The site on this target, a DUF3768 domain-containing protein from Alphaproteobacteria, posed a mixed chemical problem. A binder had to satisfy the backbone of an exposed strand and cover a nonpolar helix face, amid arginines and an acidic patch. All structures and binding effects here were computed, and none was measured.

Target: MLTTATPAGADARLEQIARLNDRTRLGLDRSARVVITRNCLERLAEAEGAPEETIVLQARLMAAFRHCTFSEDSPERDFAAIEFLGRKVWMKIDYYDAAMEFGSEDPADASITTRVMTILLPEDY

Starting minibinder, 71 residues: GDVVKIPLFFENPEDDEPLSDETAERLANRMKKFIEEHGAYDIILEHLSNYPIDSEDDLDELIDYLKELLQ

In silico complex, binder last:
């Protein structure tokens, strides 16, 4: 009889969290909220004139994050940095309960977790 | 900090496939053209924060609704 949890169980939980984070980043999680800081949007849109131009900018930014790679230091795939329009841009995913009042009790359980993906500049952190 | 919701466009969410870059940009450009013609950016953004677009058909329905609203 094993007296401790096996590494395979811990790895499976971590990969489940990472897969759920992938779904949020890939636009496959209808319960997720994806937001961008106003500062990030304004800095990226400085060359854009009208607010409707930012809708296309945002689609391209989401495409960039769909294709991003992750450091081995981010095994949950809850944080990434890309270069976009000559700027370093970050994304992070936070885990809340369904009411968004507290952190999720189990980020590996999508049924009780609301994910918030935030796009930001490093200075917004 | 102050945040703005990003409009999400989905084509085949039930197939567990991400939206292609080409399709996402096409849908975004359709919304951009609508805003250019009608100037309804704030209304559209508020609607999208509550009702993500899951398909080309959903975008068609939203556009038809907004045209009726903005008459």
């Amino acid at each position: 009889m094993l007296t401790t949890a096996t590494p395979a169980g811990a790895d499976a939980r971590l990969e489940q969290i990472a897969r759920l984070n992938d779904r949020t980043r890939l636009g496959l999680d209808r319960s997720a909220r994806v937001v961008i800081t106003r500062n990030c949007l304004e800095r990226l849109a400085e060359a854009e004139g009208a607010p409707e131009e930012t809708i296309v900018l945002q689609a391209r930014l989401m495409a960039a994050f769909r294709h991003c790679t992750f450091s081995e230091d981010s095994p949950e795939r809850d944080f990434a940095a890309i270069e976009f329009l000559g700027r370093k841009v970050w994304m992070k995913i936070d885990y809340y309960d369904a009411a968004m009042e507290f952190g999720s009790e189990d980020p590996a359980d999508a049924s009780i977790t609301t994910r918030v993906m935030t796009i930001l500049l490093p200075e917004d952190y | 900090g102050d945040v703005v919701k990003i409009p999400l466009f989905f084509e085949n969410p039930e197939d567990d496939e991400p939206l292609s870059d080409e399709t996402a940009e096409r849908l975004a450009n359709r919304m951009k053209k609508f805003i250019e013609e009608h100037g309804a950016y704030d209304i559209i953004l508020e609607h999208l924060s509550n009702y993500p677009i899951d398909s080309e058909d959903d975008l068609d329905e939203l556009i038809d609704y907004l045209k009726e609203l903005l008459q």

In the starting model, binder Asp2, Val4 and Ile6 made backbone hydrogen bonds with target Arg38, Ile36 and Val34, respectively. The binder's first helix lay across target Ile55 and Val56, flanked by salt bridges. Each trial was compared with the working design, the best so far, which at first was this starting binder.

## Trial 1: K32T+I35T+D54E

The K32T+I35T+D54E variant was predicted to be a weaker binder than the working design. Binder Lys32 had formed a salt bridge with target Glu53, and Ile35 had rested against target Glu52 and Ile55. The threonines hardly reached that surface, while Glu54 lost the bridge from Asp54 to target Arg30. Any of these losses could have mattered.

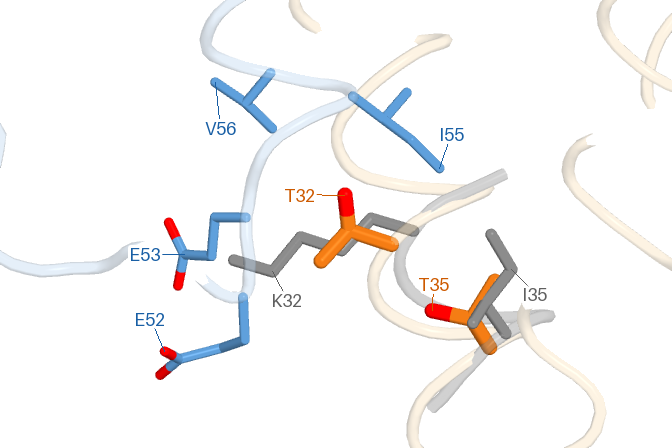
K32T and I35T beside target Glu52, Glu53, Ile55 and Val56, with old side chains gray, new ones orange and target residues blue. Only one of the repeated predictions is pictured each time, with dashes for its possible hydrogen bonds; the text counts only contacts that most of the models share.

## Trial 2: L8I+E14Y+A28I

The L8I+E14Y+A28I variant bound far worse in the prediction. It could not be placed reliably, so its contacts were unknown. Binder Leu8 had met target Val34, Glu14 had lacked a steady partner, and Ala28 had nestled against target Ile55 and Val56. A branched isoleucine may have been too bulky between those helices.

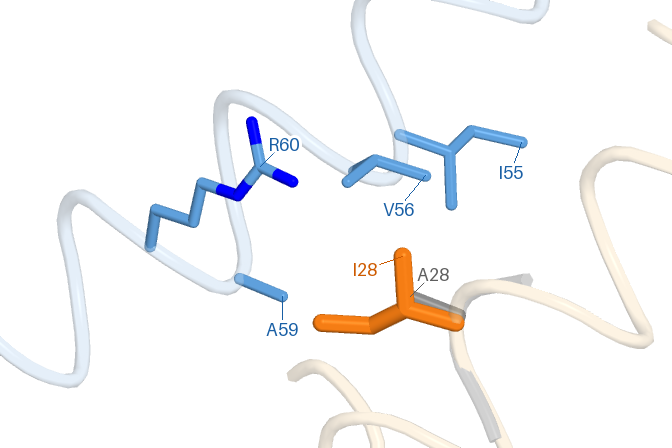
A28I near target Ile55, Val56, Ala59 and Arg60, with the variant superimposed on the earlier pose.

## Trial 3: N12D+P52V+I63L

Carrying N12D+P52V+I63L, the binder improved in predicted binding and became the working design. Val52, in its fourth strand, just grazed target Arg30, while positions 12 and 63 stayed out of steady contact. Some packing elsewhere was even lost, so the contacts did not explain the gain.

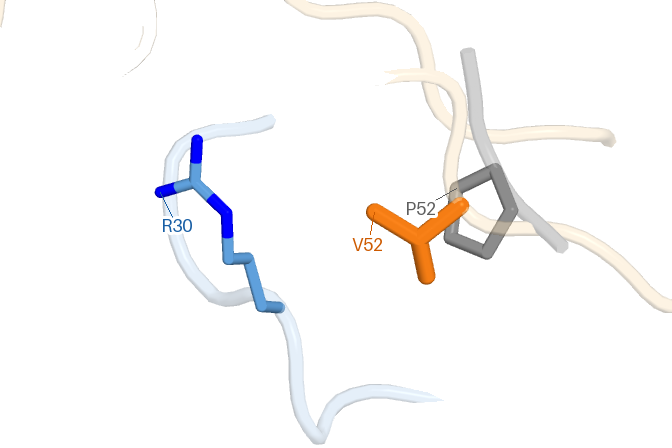
P52V beside target Arg30.

## Trial 4: E11A+D15N+N29R

When E11A+D15N+N29R was applied, modelled binding strengthened, and the swaps were kept. In the binder's second strand, Ala11 settled against target Leu28, where glutamate had found no partner. Nearby, Phe9 gained contact with target Gly27, Val34 and Met62. On the first helix, Arg29 lay against target Val56, which asparagine had only brushed, while Asn15 made no steady contact. Better coverage of nonpolar surface was a plausible cause.

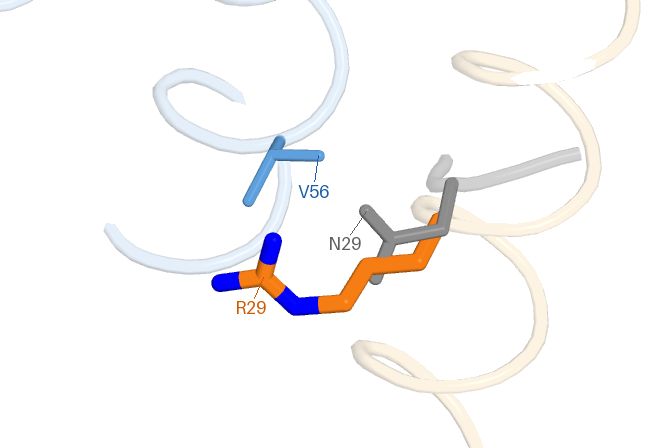
N29R beside target Val56.

## Trial 5: D2E+F9Y+N50S

Once D2E+F9Y+N50S was made, the binder was expected to grip more loosely than the working design. Glu2 preserved the contacts with target Arg38. Tyr9 hydrogen-bonded to the backbone of target Val34 but gave up Gly27 and Met62. In a binder loop, Asn50 had hydrogen-bonded to the backbone of target Asp29, Arg30 and Ala32. Serine, shorter and lacking the amide, kept none of these bonds.

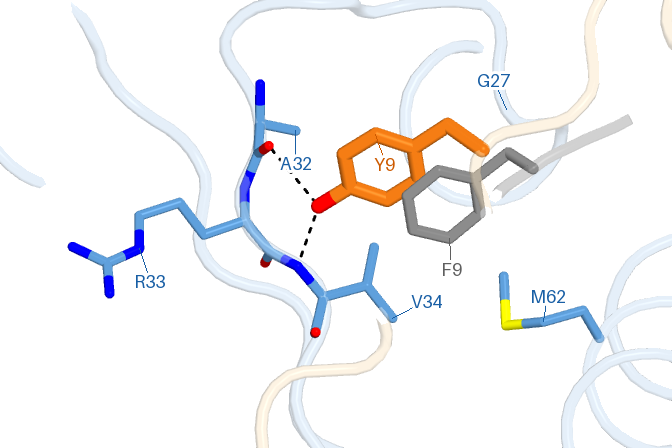
F9Y among target Gly27, Ala32, Arg33, Val34 and Met62.

## Trial 6: D12F+M31G+E36N

The D12F+M31G+E36N variant was computed to be a far weaker binder. Glycine stripped away most of the contact between binder Met31 and target Ile55, and may also have destabilized the helix. Phe12 found no partner, and Phe9 lost its packing. Asn36 removed a negative charge near target Glu52 and Glu53, but any benefit was apparently outweighed.

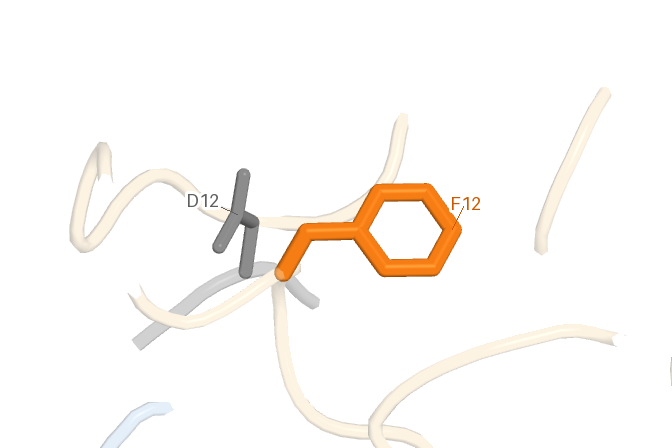
D12F, with no target residue close enough to draw.

## Trial 7: D2K+K5I+E25Q

The D2K+K5I+E25Q variant was predicted to bind much worse. Binder Lys2 kept the backbone bond to target Arg38 but lost the salt bridge, making charge reversal a likely contributor. Gln25 only skimmed target Arg60, against which glutamate had packed. Position 5 remained marginal to the interface.

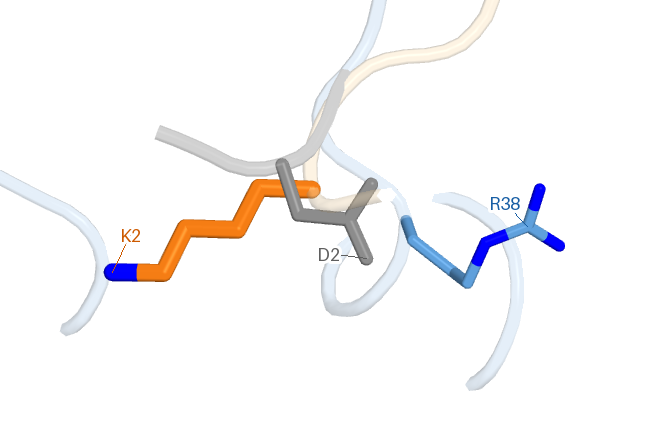
D2K beside target Arg38.

## Trial 8: V4D+S20K+N50V

Carrying V4D+S20K+N50V, the binder was severely impaired in modelled binding. In its first strand, Asp4 gained a salt bridge to target Arg38 but lost valine's backbone bond to Ile36 and contact with Leu41. Val50 could not replace asparagine's hydrogen bonds, and Lys20, like serine, only brushed target Arg66. A new charge pair apparently could not repay these losses.

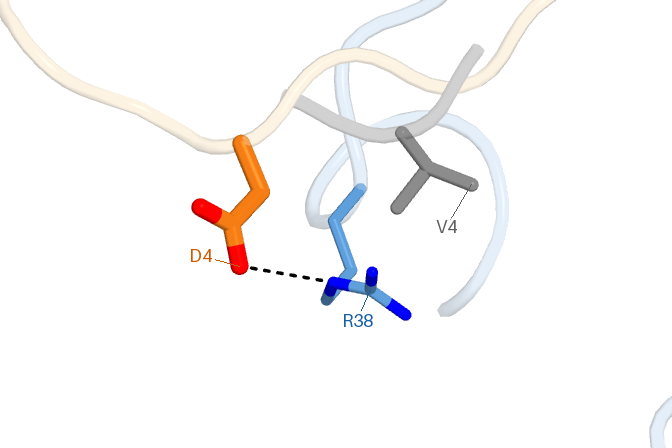
V4D beside target Arg38, with the old binder superimposed on the new pose.

## Trial 9: D2T+K5L+L19F

When D2T+K5L+L19F was applied, predicted binding weakened sharply. Binder Thr2 lost both the salt bridge and the backbone bond to target Arg38, which suggested a loosened end to the strand pairing. Leu5 did gain packing against target Val35, while Phe19 stayed as peripheral as leucine had been.

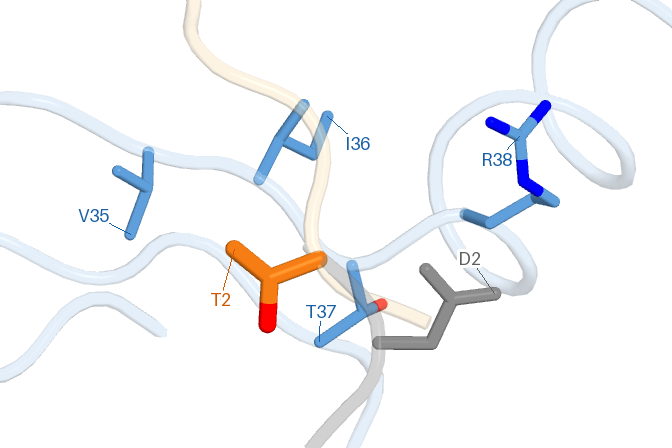
D2T near target Val35, Ile36, Thr37 and Arg38.

## Trial 10: D16T+E25P+I35K

Once D16T+E25P+I35K was made, the computed grip was far looser, and no dependable binding arrangement emerged. Threonine removed the charge that had paired binder Asp16 with target Arg23, and lysine put a charge where Ile35 had covered target Ile55. Proline, lacking a backbone amide hydrogen, may have disrupted the first helix opposite target Arg60.

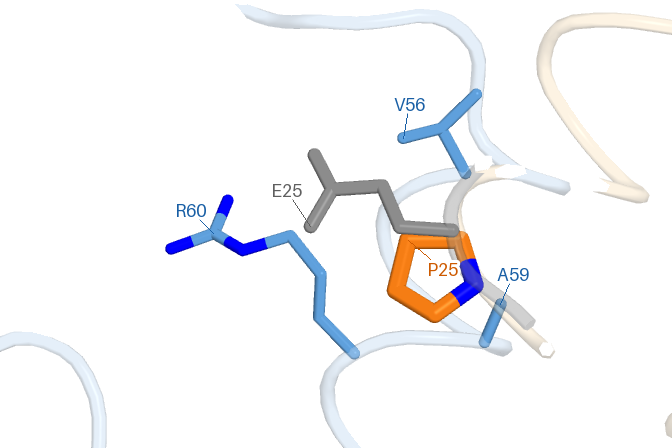
E25P near target Val56, Ala59 and Arg60.

## Trial 11: D2E+K5E+D16E+A40G

The D2E+K5E+D16E+A40G variant was modelled as a weaker binder than the working design. Binder Glu2 and Glu16 retained the bridges to target Arg38 and Arg23, and Glu5 added one to Arg33, so charge pairing did not explain the decline. Lost packing by binder Val4 and Phe9 may have contributed, as may a flexible Gly40 in the second helix.

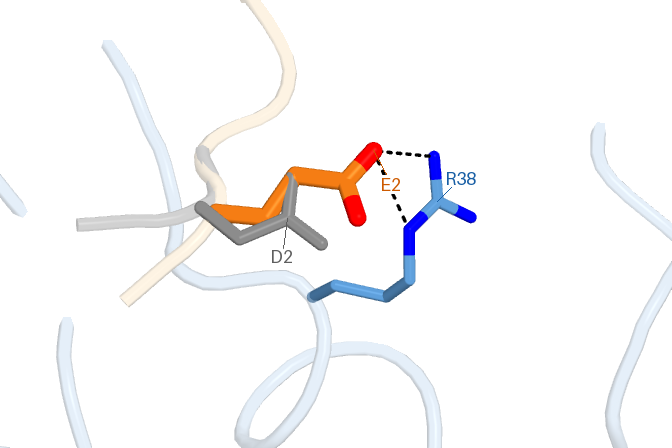
D2E beside target Arg38.

## Trial 12: K5Y+I6H+P13V+P18Q

The K5Y+I6H+P13V+P18Q variant was expected to bind far worse. Binder His6 kept the backbone bond to target Val34 and hydrogen-bonded to Gln58, but left Ile36. Tyr5 gained packing against target Arg33 and Val35, as did Val13 against Arg30, while Gln18 kept proline's partners. Binder Val3, Val4 and Ala11 each lost a nonpolar contact, so the additions may have come at the expense of overall fit.

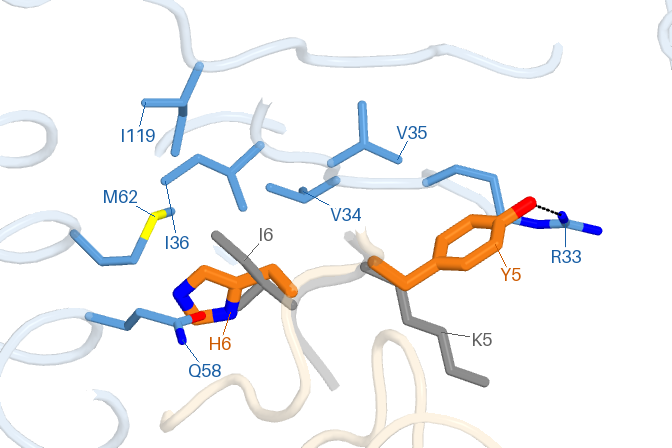
I6H and K5Y among target Arg33, Val34, Val35, Ile36, Gln58, Met62 and Ile119.

## Trial 13: P7A+R29Q+Y51R+L63M

Carrying P7A+R29Q+Y51R+L63M, the binder was greatly impaired in predicted binding. Gln29 lost arginine's contact with target Val56, and Ala7 lost proline's light touch on Ile55 and Gln58. Positions 51 and 63 remained without partners. The whole binder shifted, costing Asp2 its salt bridge, perhaps because the rigid proline had helped position the first strand.

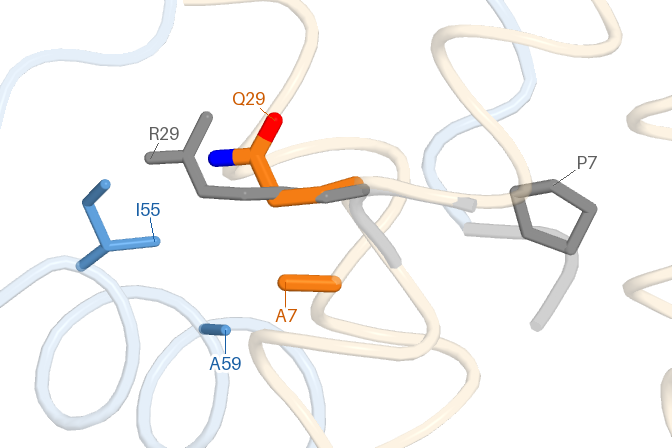
R29Q and P7A near target Ile55 and Ala59, with the old binder superimposed on the new pose.

## Trial 14: D12W+D16Q+M31V+I35W

When D12W+D16Q+M31V+I35W was applied, computed binding weakened greatly. Binder Met31 and Ile35 had both covered target Ile55, but the shorter Val31 scarcely reached it and the bulky Trp35 met only Glu52. Gln16 reduced the salt bridge with target Arg23 to a hydrogen bond, and Trp12 added little. Both shape and charge matching seemed to suffer.

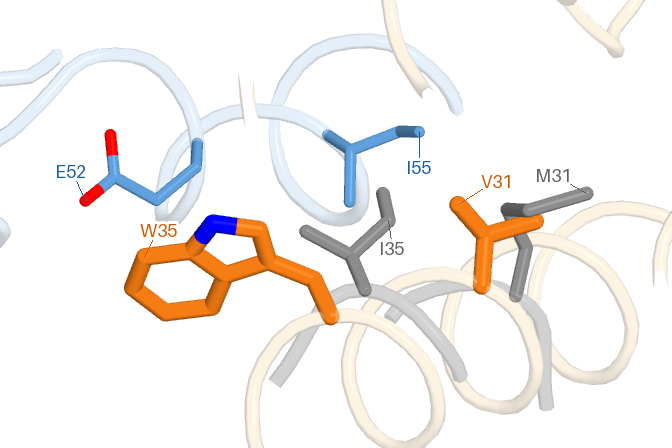
I35W and M31V beside target Glu52 and Ile55.

## Trial 15: A24V+I35F+N50F

Once A24V+I35F+N50F was made, the binder was predicted to hold the target much more loosely. Its Val24 gained packing against target Ala59, and Phe35 kept target Ile55 but lost Glu52. Phe50 abandoned the target loop, as serine and valine had, which again pointed to the asparagine amide without isolating its effect.

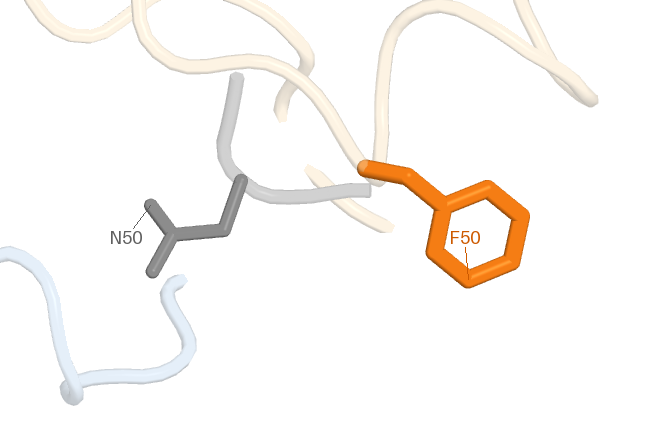
N50F, with the old binder superimposed on the new pose and no target residue close enough to draw.

## Trial 16: L45Q+L48I+Y51E+E56D

The L45Q+L48I+Y51E+E56D variant was predicted to be a stronger binder and became the working design. None of these binder positions contacted the target steadily before or after, so the contacts offered no explanation. The swaps may have adjusted the binder's fold, or the added negative charge may have suited the arginine-rich site.

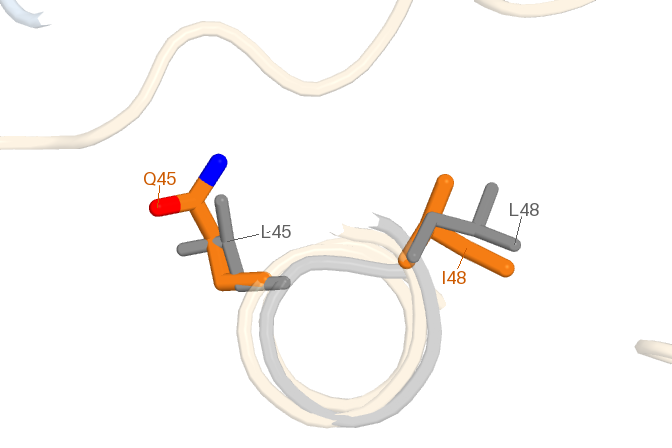
L45Q and L48I, with no target residue close enough to draw.

## What the predictions favored

The best design combined the swaps of trials 3, 4 and 16, and was predicted to bind far better than the start.

Final design: GDVVKIPLFFADPENDEPLSDETAERLARRMKKFIEEHGAYDIIQEHISNEVIDSDDDLDELLDYLKELLQ

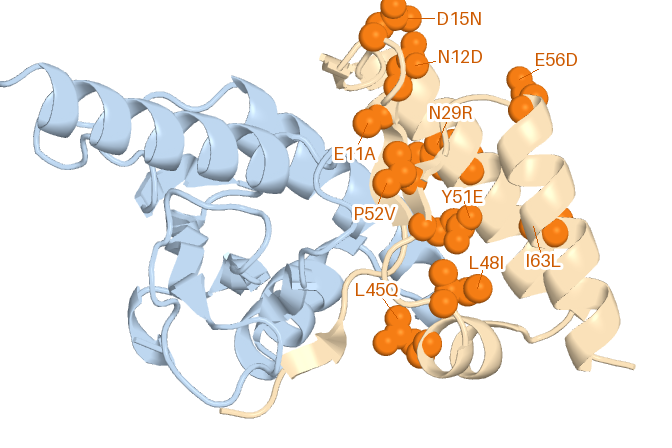
The final complex, with the target pale blue, the binder pale orange and side chains that differ from the start as orange spheres.

Because swaps always came in groups, preferences at single positions remained inferences. The predictions favored an intact pairing with the target strand, carried by an acidic residue at binder position 2 and nonpolar Val3, Val4 and Ile6. Along the neighboring target loop, they favored aromatic Phe9, small Ala11 and the hydrogen-bonding amide of Asn50.

On the binder's first helix, they favored small Ala28 and long Arg29 against target Val56, with nonpolar Met31 and Ile35 over target Ile55. Around this core, binder Asp16, Asp21, Glu25 and Lys32 paired with target Arg23, Arg66, Arg60 and Glu53, respectively.

The predictions disfavored variants with glycine or proline in that helix, polar or aromatic replacements for Ile35, a charge at position 4, or loss of Asn50 or the acid at position 2. Overall, they favored preserving backbone hydrogen bonds and close nonpolar fit over adding salt bridges or bulk.